# Reshaping a minibinder against a Bacillota iron-sulfur protein

A glycine sits among much bulkier neighbours on one helix of our target, a 4Fe-4S double cluster binding domain-containing protein from Bacillota. Having no side chain, it leaves an opening in a stretch rich in leucine, lysine and phenylalanine. That helix and the loops nearby form the site for an 87-residue minibinder.

Target sequence: MSIRAKISEIVSCKADAVWSVADIAYSDYKNDFSCAIVIAQRYSYFLTEAEYDEEKYNTILLETTRNLNKKIGSLKILLDSYQIKNYVPAAVQNDEINLRVPFSFKEAAVHAGLGWIGKSDVLVTKKFGPRVRLGAILLDYPFLTCAKPIKKSFCGDCQVCIKACPDQALYGIDWKPGLTREDLIDYKLCNLKRSGFFMEYGRKSACGHCILVCPWGLSKSK

Starting binder sequence: GNLRRMKRIARRLVKKPDFPELFRELGKMNPKDQVEFVELLVKYAKERLKELKSKKEREMQKKYIKYYKKLLDYYEEKLRKAERRAQ

Computed backbone of the complex, before any changes:
């Protein structure tokens, strides 16, 4: 069984994730690793705006992250068994153990061909929309092919996420390669509002309204 | 009129924080009023801290003051950017 087939068995056995191999020559890690396995793990269940509850949404994120981390852990074991040099970057929210330059899972997912950046500044997949958690493992392995980067937005004229944002922080700009977060969202405002919940929840609000209203990945999946 | 209304709302929000209401009110204001309103929040939150006796309540109030100061920094920068673009 090829290494690609073994990766697919780990990641896709439950049909709850999409993955691909990204060429990371664009990244700060280009001299240490040749590529990344990038995973978009589907949310553990669907939550509508009518059903929205901050704790329910946070629970979905935690469960989805656990599912993703199990797959990343299994991939690391697989790669270690082949003595393939690899590295699992820390998630952005965890900075106390990060000894290296941060690695953007969102950027890597675009380079892996998994999706585009929506008007909401999040990665949008065709299969699951934006209802995913992203992860990656960097490795030094000569895959015959890497995925082609996504080069444009497929949002079209949709403005649903802009209207749903409780902070009105989204500018409504169509993403294209080269645009930054600051071009798409007043992230400082978004972050300040989410941080205001810290006194009540002991953590930053997950929010997620712009994600939950996105029509991509709803209905007709499969 | 407008200042009196902002003072009333700010005093209420300091006594009983409600972040959805806070951002709804800020969304109705021009940049100069946003800065003034958040300045009132900081002022009244500091006044309330002086009145609180419970250690738990005082620590929580200090967290609110710190948050309102970060919010003030944000709106002050937003106002400066708006004034530069109007030139």
């Amino acid at each position: 069984m090829s290494i690609r087939a073994k990766i697919s068995e780990i990641v896709s056995c439950k049909a709850d994730a999409v993955w691909s191999v990204a060429d990371i020559a664009y990244s700060d890690y280009k001299n240490d690793f040749s590529c990344a396995i990038v995973i978009a793990q589907r949310y553990s269940y669907f939550l509508t705006e009518a059903e929205y509850d901050e704790e329910k949404y946070n629970t979905i994120l935690l469960e989805t992250t656990r599912n993703l981390n199990k797959k990343i852990g299994s991939l690391k074991i697989l790669l270690d068994s082949y003595q393939i040099k690899n590295y699992v970057p820390a998630a952005v929210q965890n900075d106390e153990i990060n000894l290296r330059v941060p690695f953007s899972f969102k950027e890597a997912a675009v380079h892996a061909g998994l999706g585009w950046i929506g008007k909401s500044d999040v990665l949008v997949t065709k299969k699951f929309g934006p209802r995913v958690r992203l992860g990656a493992i960097l490795l030094d392995y000569p895959f015959l092919t890497c995925a082609k980067p996504i080069k444009k937005s497929f949002c079209g004229d949709c403005q649903v996420c802009i209207k749903a944002c409780p902070d009105q922080a989204l500018y409504g700009i169509d993403w294209k390669p080269g645009l930054t977060r600051e071009d798409l969202i007043d992230y400082k405002l978004c972050n300040l509002k989410r941080s205001g919940f810290f006194m009540e929840y002991g953590r930053k609000s997950a929010c997620g309204h712009c994600i939950l209203v996105c029509p991509w990945g709803l209905s007709k999946s499969k | 009129g407008n200042l009196r209304r902002m003072k009333r709302i700010a005093r209420r929000l300091v006594k009983k924080p409600d972040f959805p209401e806070l951002f709804r009110e800020l969304g109705k204001m021009n940049p100069k009023d946003q800065v003034e309103f958040v300045e009132l929040l900081v002022k009244y939150a500091k006044e309330r801290l002086k009145e609180l006796k419970s250690k738990k309540e005082r620590e929580m109030q200090k967290k609110y003051i710190k948050y309102y100061k970060k919010l003030l920094d944000y709106y002050e920068e937003k106002l400066r950017k708006a004034e530069r673009r109007a030139q």

Every structure and binding effect described here is predicted by computer, and none has been measured in a laboratory.

The starting binder meets the site with its second and fourth helices. From helix 2, Phe19 lies over the target's Gly196, and Phe23 touches the target's Lys193. Along helix 4, Met60, Lys63 and Tyr64 gather around the target's Met199, while Tyr67, Leu71 and Tyr74 meet its Leu192. Each trial mutates the best design so far, called the reference, and is compared with it.

## Trial 1: Tyrosine in place of Phe23

The binder's Phe23 rests against the target's Lys193, and tyrosine adds a hydroxyl to the tip of its ring. What does this mutation do to binding?

Predicted binding is reduced. The variant cannot be placed reliably on the target, so there are no new contacts to explain the loss. The hydroxyl may be awkward to accommodate in this particular version of the interface. The starting design remains the reference.

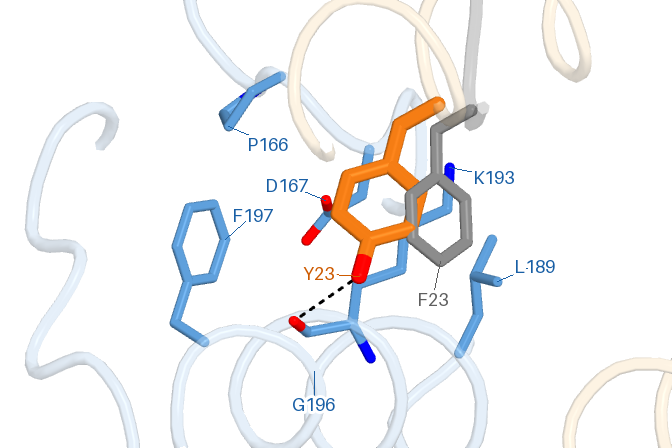
Tyrosine (orange) in place of the binder's Phe23 (gray), with target residues in blue, including Leu189, Lys193 and Phe197. Each close-up shows one of several predicted models, with close polar atoms joined by dashes; the text follows the consensus of the predictions, so the two can differ.

## Trial 2: Tyrosine in place of Phe23, phenylalanine in place of Tyr67

The same mutation beside the target's Lys193 now comes with another on helix 4. There, the binder's Tyr67 touches the target's Leu192, Gly196 and Met199, and hydrogen bonds to the backbone of Leu192. Does the pair hurt or help binding?

It hurts badly in the prediction, which again yields no dependable arrangement of the complex. Phenylalanine lacks the hydroxyl for that backbone hydrogen bond, a plausible cost, although the mutation at 67 is not tested alone. Neither mutation is kept.

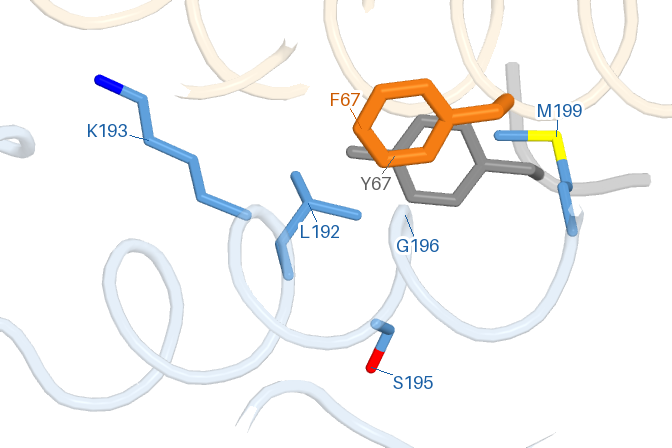
Phenylalanine in place of the binder's Tyr67, near the target's Leu192, Gly196 and Met199.

## Trial 3: Serine in place of Asp18

Asp18 lies in a binder loop and has no lasting contact with the target. Serine is smaller and uncharged. Is this variant a stronger binder than the reference?

No, the two are predicted to be about equivalent. Ser18 also has no regular partner on the target, which probably explains why removing the charge matters so little. Asp18 stays.

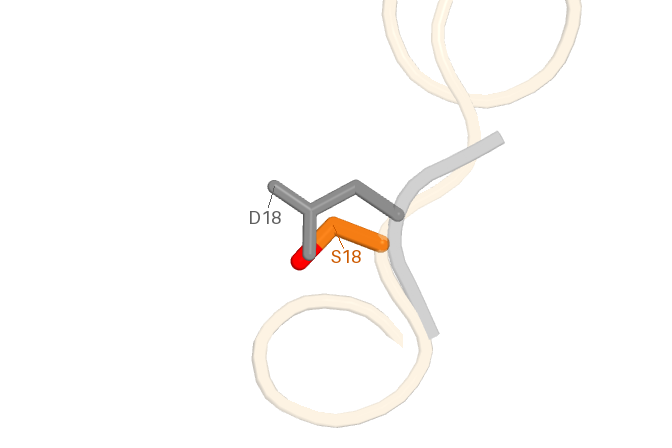
Serine in place of the binder's Asp18, with no target residue near enough to be drawn.

## Trial 4: Methionine in place of Phe19

On helix 2, the binder's Phe19 lies against the target's Gly196 and Met199. Methionine is also hydrophobic, but has a flexible chain instead of a rigid ring. Does it weaken or strengthen binding?

It strengthens predicted binding by a large margin. Met19 still covers Gly196, and its other target partner changes from Met199 to Phe197. A glycine lets neighbours come close to the backbone, and a slender side chain may settle into that opening better than a broad ring does. The Met19 design becomes the reference.

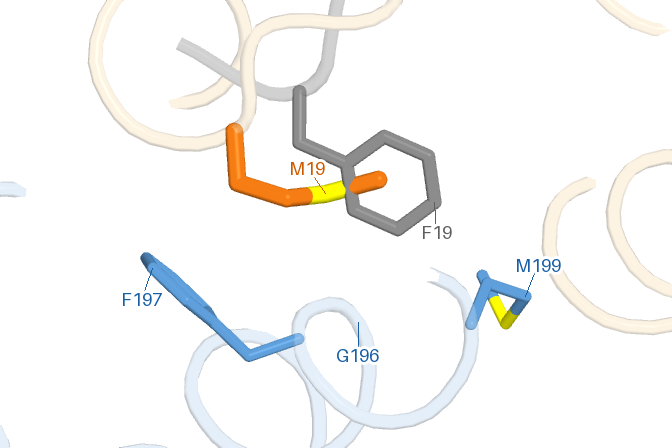
Methionine in place of the binder's Phe19, beside the target's Gly196, Phe197 and Met199.

## Trial 5: Aspartate in place of Phe23

In the new reference, the binder's Phe23 touches the target's Leu189 and Lys193. Aspartate replaces its ring with a short, negatively charged group. Does the variant retain less affinity than the reference?

Yes, it is predicted to retain far less, and its position on the target is uncertain. An acid near a lysine can look attractive, but most of a lysine side chain is hydrocarbon. The ring probably supplies nonpolar contact that aspartate cannot replace. The mutation is dropped.

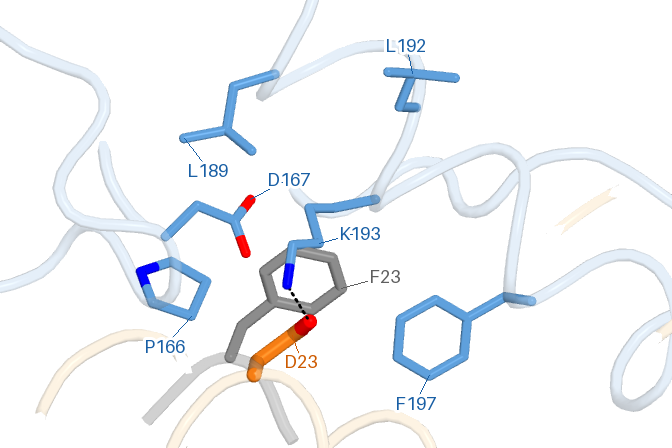
Aspartate in place of the binder's Phe23, with the target's Leu189, Leu192, Lys193 and Phe197.

## Trial 6: Tyrosine in place of Phe23, aspartate in place of Gly27

The binder's Gly27 sits one helical turn beyond Phe23. While that ring meets the target's Leu189 and Lys193, the glycine makes no sustained contact. With tyrosine at 23 and aspartate at 27, can the variant out-bind the reference?

Yes, in the prediction it can. Tyr23 lies against the target's Lys193 and Phe197 and hydrogen bonds to the lysine's backbone. Asp27 touches the target's Gln168 and forms a salt bridge with Lys193.

The likely benefit is that the lysine now has both a ring alongside it and an opposite charge at its tip. This trial alone cannot divide the credit between the mutations. Both join Met19 in the new reference.

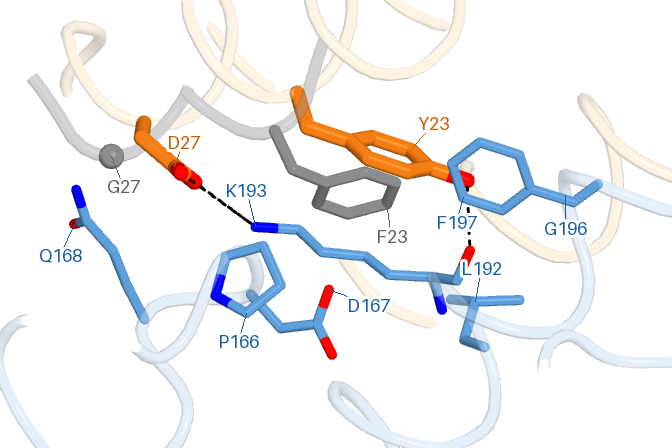
Tyrosine in place of the binder's Phe23 and aspartate in place of its Gly27, near the target's Gln168, Lys193 and Phe197.

## Trial 7: Arginine in place of Pro20, phenylalanine in place of Tyr23

Pro20, on the binder's helix 2, touches the target's Phe197. Tyr23 shares that partner and also engages the target's Lys193, including its backbone. What happens to binding with arginine at 20 and phenylalanine back at 23?

Predicted binding is essentially unaltered. Arg20 keeps the Phe197 contact and adds a salt bridge to the target's Glu200 and a hydrogen bond to its Tyr201. Phe23 still touches Lys193 and Phe197, without the backbone hydrogen bond.

The gains and the loss may cancel, or each may be worth little. Either way, the hydroxyl at 23 appears dispensable in this combination. The reference keeps Pro20 and Tyr23.

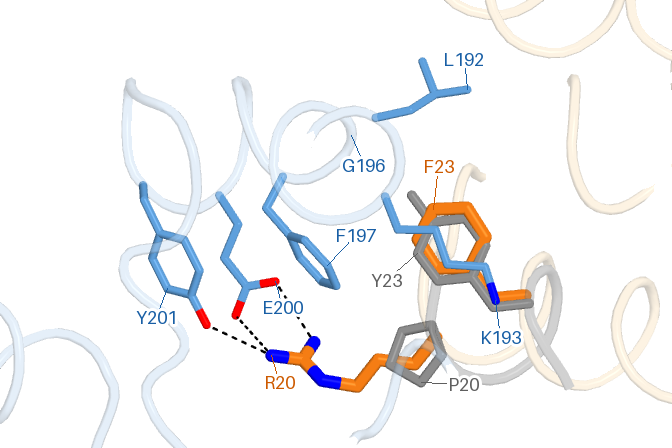
Phenylalanine in place of the binder's Tyr23 and arginine in place of its Pro20, with the target's Lys193, Phe197, Glu200 and Tyr201.

## Trial 8: Aspartate in place of Tyr23

The binder's Tyr23 spans the target's Lys193 and Phe197. Aspartate here puts another acid one turn from the binder's Asp27. Does that help or hurt binding?

It is predicted to hurt severely, and no trustworthy bound structure emerges. Aspartate has now fared poorly as a replacement for both phenylalanine and tyrosine, which suggests that the ring they share is what this position needs. Tyr23 stays.

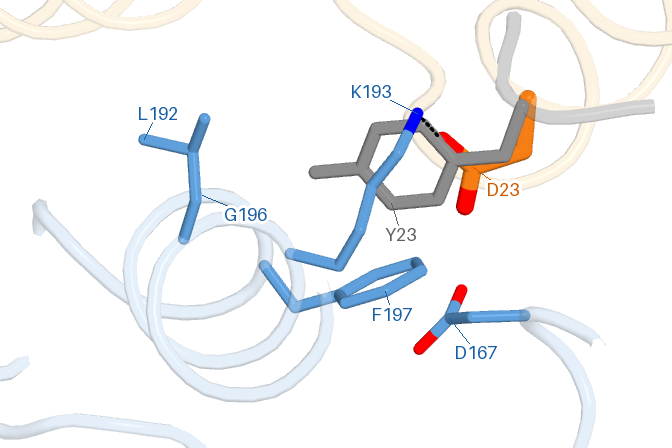
Aspartate in place of the binder's Tyr23, near the target's Asp167, Lys193 and Phe197.

## Trial 9: Serine in place of Asp27

The binder's Asp27 touches the target's Gln168 and pairs with the charge of its Lys193. Serine is small and polar, but neutral. Is the serine variant a stronger binder than the reference?

No, it is predicted to be far weaker. Ser27 makes no consistent contact with the target. Over on helix 4, the binder's Lys63, Tyr64 and Tyr67 also lose the contact they have with the target's Phe198 in the reference.

This single mutation shows that Asp27 matters to the computed interface. Its salt bridge may help hold the whole binder in position, which would account for losses so far from the mutation. Asp27 is retained.

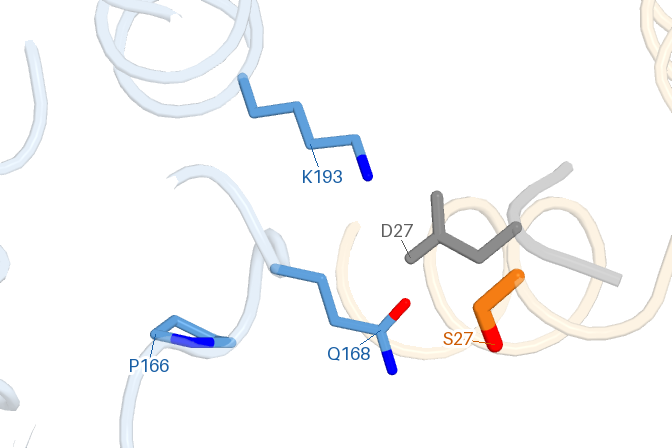
Serine in place of the binder's Asp27, with the target's Pro166, Gln168 and Lys193.

## Trial 10: Phenylalanine in place of Asp27, arginine in place of Lys63

A large hydrophobic ring replaces the acid that meets the target's Gln168 and Lys193. Meanwhile the binder's Lys63, which leans on the target's Phe198, becomes another positively charged residue. Do these mutations strengthen or weaken binding?

They weaken computed binding sharply. Phe27 touches Gln168 but cannot form the salt bridge, while Arg63 keeps the Phe198 contact. The binder's Tyr23 also parts from the target's Phe197, and its Leu71 from the target's Leu192. Given the serine result, the missing acid is the likelier cause, though arginine may contribute. Both mutations are discarded.

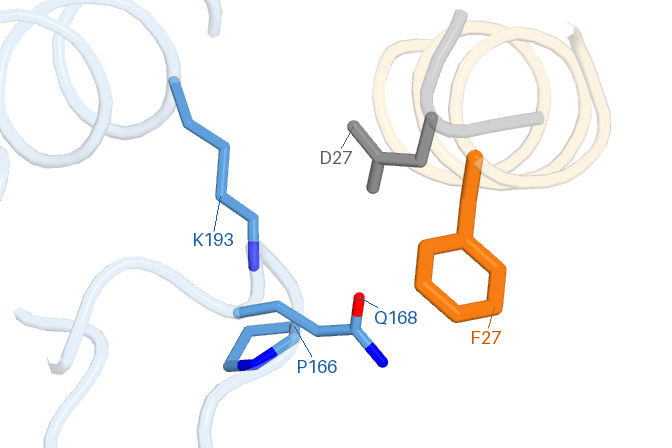
Phenylalanine in place of the binder's Asp27, beside the target's Pro166, Gln168 and Lys193.

## Trial 11: Valine in place of Tyr64

Tyr64, on the binder's helix 4, rests against the target's Phe198 and Met199. Valine is hydrophobic and much smaller. Does this variant hold less affinity than the reference?

No, it is expected to hold about the same. Val64 reaches the same partners, so a modest nonpolar side chain seems sufficient. The surroundings adjust: the target's Met199 loses the binder's Met60 and gains its Pro17 and Met19, while the binder's Asp18 comes close to the like charge of the target's Glu200. These shifts may offset one another. The reference keeps Tyr64.

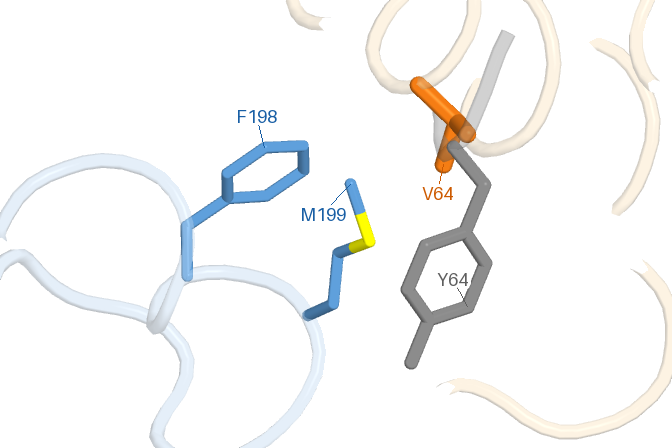
Valine in place of the binder's Tyr64, next to the target's Phe198 and Met199.

## Trial 12: Phenylalanine in place of Lys70

The binder's Lys70, also on helix 4, only grazes the target's Leu192. Phenylalanine offers that leucine a hydrophobic neighbour. Can the variant out-bind the reference?

No, it falls far short in the prediction. Phe70 makes equally slight contact with Leu192, and the binder's Leu71 loses its own contact with that residue. The ring may disturb the local fit, but these small changes do not fully explain so large a drop. Lys70 stays.

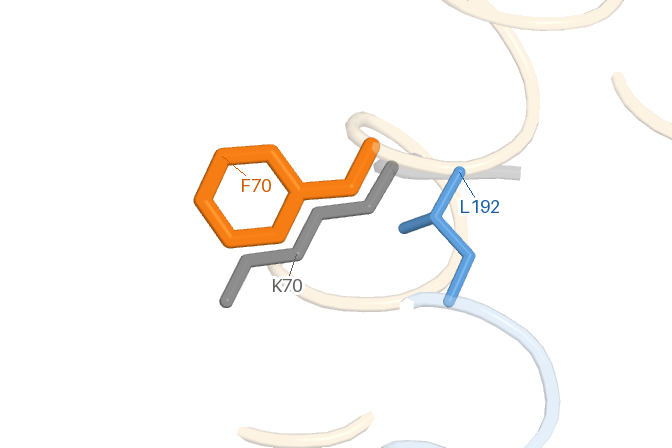
Phenylalanine in place of the binder's Lys70, with the target's Leu192.

## Trial 13: Methionine in place of Lys63

The binder's Lys63 lies against the target's Phe198. Methionine has a similarly long, unbranched side chain with no charge. What is the consequence for binding?

Modelled binding is about unchanged. Met63 touches Phe198 and also reaches the target's Met199, with no clear benefit. Lysine, arginine and methionine all make the Phe198 contact, so it probably depends more on a long side chain than on charge. The mutation is not carried forward.

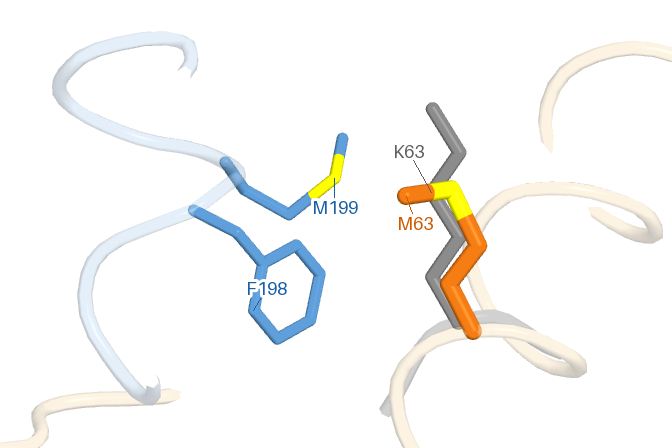
Methionine in place of the binder's Lys63, near the target's Phe198 and Met199.

## Trial 14: Phenylalanine in place of Asp27, glutamine in place of Leu71

Phenylalanine again replaces the acid facing the target's Gln168 and Lys193. This time the binder's Leu71, which meets the target's Leu192 from helix 4, also becomes a polar glutamine. Does the combination hurt or help?

It hurts predicted binding greatly. Phe27 touches Gln168 and Gln71 still reaches Leu192, but the salt bridge is gone. The binder's Tyr23 loses both its hydrogen bond to the Lys193 backbone and its contact with the target's Phe197. Asp27 may therefore help seat the neighbouring ring, although glutamine's share of the damage cannot be separated. Neither mutation is kept.

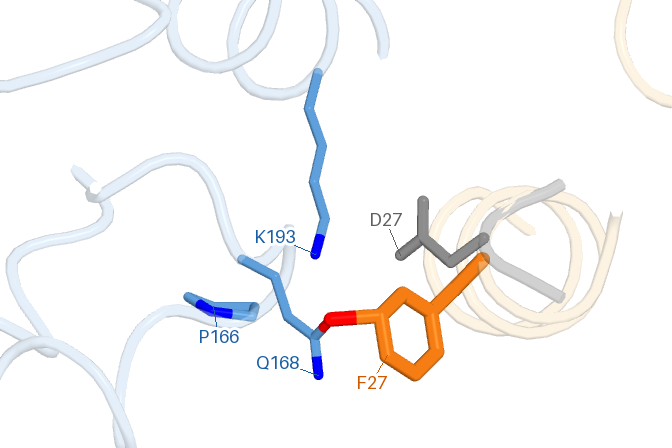
Phenylalanine in place of the binder's Asp27, shown with the target's Pro166, Gln168 and Lys193.

## Trial 15: Valine in place of Met19, asparagine in place of Asp27

The binder's Met19 covers the target's Gly196 and Phe197, and valine is shorter and branched. Asparagine resembles Asp27 in shape but presents a neutral amide to the target's Gln168 and Lys193. Is this variant a stronger binder than the reference?

No, it is computed to be much weaker. Val19 keeps methionine's partners. Asn27 forms no salt bridge, instead touching the target's Asp167 and Gln168 and hydrogen bonding to the backbone of its Pro166. Elsewhere in the binder, Tyr23 trades the target's Phe197 for Asp167, Tyr67 gains the target's Met199, and Lys63 and Tyr64 let go of its Phe198.

The new contacts apparently fail to make up for the lost charge, though the shorter side chain at 19 could also be costly. The reference is unchanged.

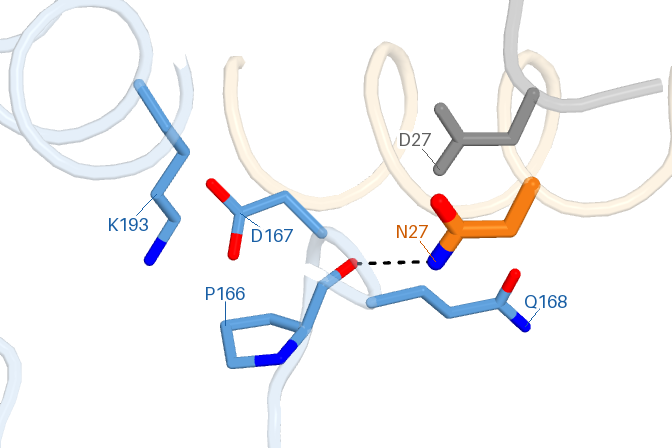
Asparagine in place of the binder's Asp27, with the target's Pro166, Asp167, Gln168 and Lys193.

## The final design: Met19, Tyr23 and Asp27

The best design overall comes from trial 6. It carries methionine in place of Phe19, tyrosine in place of Phe23 and aspartate in place of Gly27, all on helix 2. Its predicted binding is far better than that of the starting design, and its interface is modelled with confidence.

Final binder sequence: GNLRRMKRIARRLVKKPDMPELYRELDKMNPKDQVEFVELLVKYAKERLKELKSKKEREMQKKYIKYYKKLLDYYEEKLRKAERRAQ

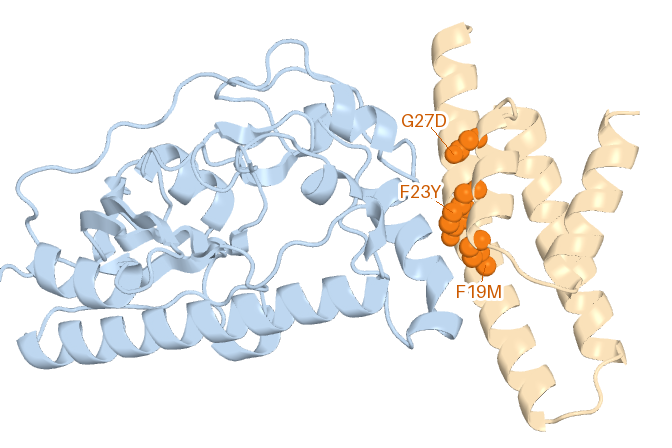
The whole final complex, with the target in pale blue, the binder in pale orange, and the binder's Met19, Tyr23 and Asp27 side chains as orange spheres.

## What this target wants from a binder

On the binder's helix 2, the predictions favor methionine over phenylalanine at 19, where it covers the target's Gly196 and Phe197. At 23 they favor an aromatic ring against the target's Lys193 and Phe197, with the choice of tyrosine or phenylalanine depending on the neighbours. At 27 they favor aspartate, placed to form a salt bridge with that same lysine.

On helix 4, the favored design keeps Tyr67, Leu71 and Tyr74 around the target's Leu192. Tyr67 hydrogen bonds to that leucine's backbone and Tyr74 to the target's Asp186, though none of these binder residues is tested alone. Positions 63 and 64, by the target's Phe198 and Met199, are more forgiving and accept methionine and valine respectively with little change.

The predictions argue against aspartate at 23, phenylalanine at 70 and giving up the charge at 27. Extra contacts do not reliably raise predicted affinity, so the safer course is to preserve the methionine over the target's glycine and the ring and acid around its Lys193.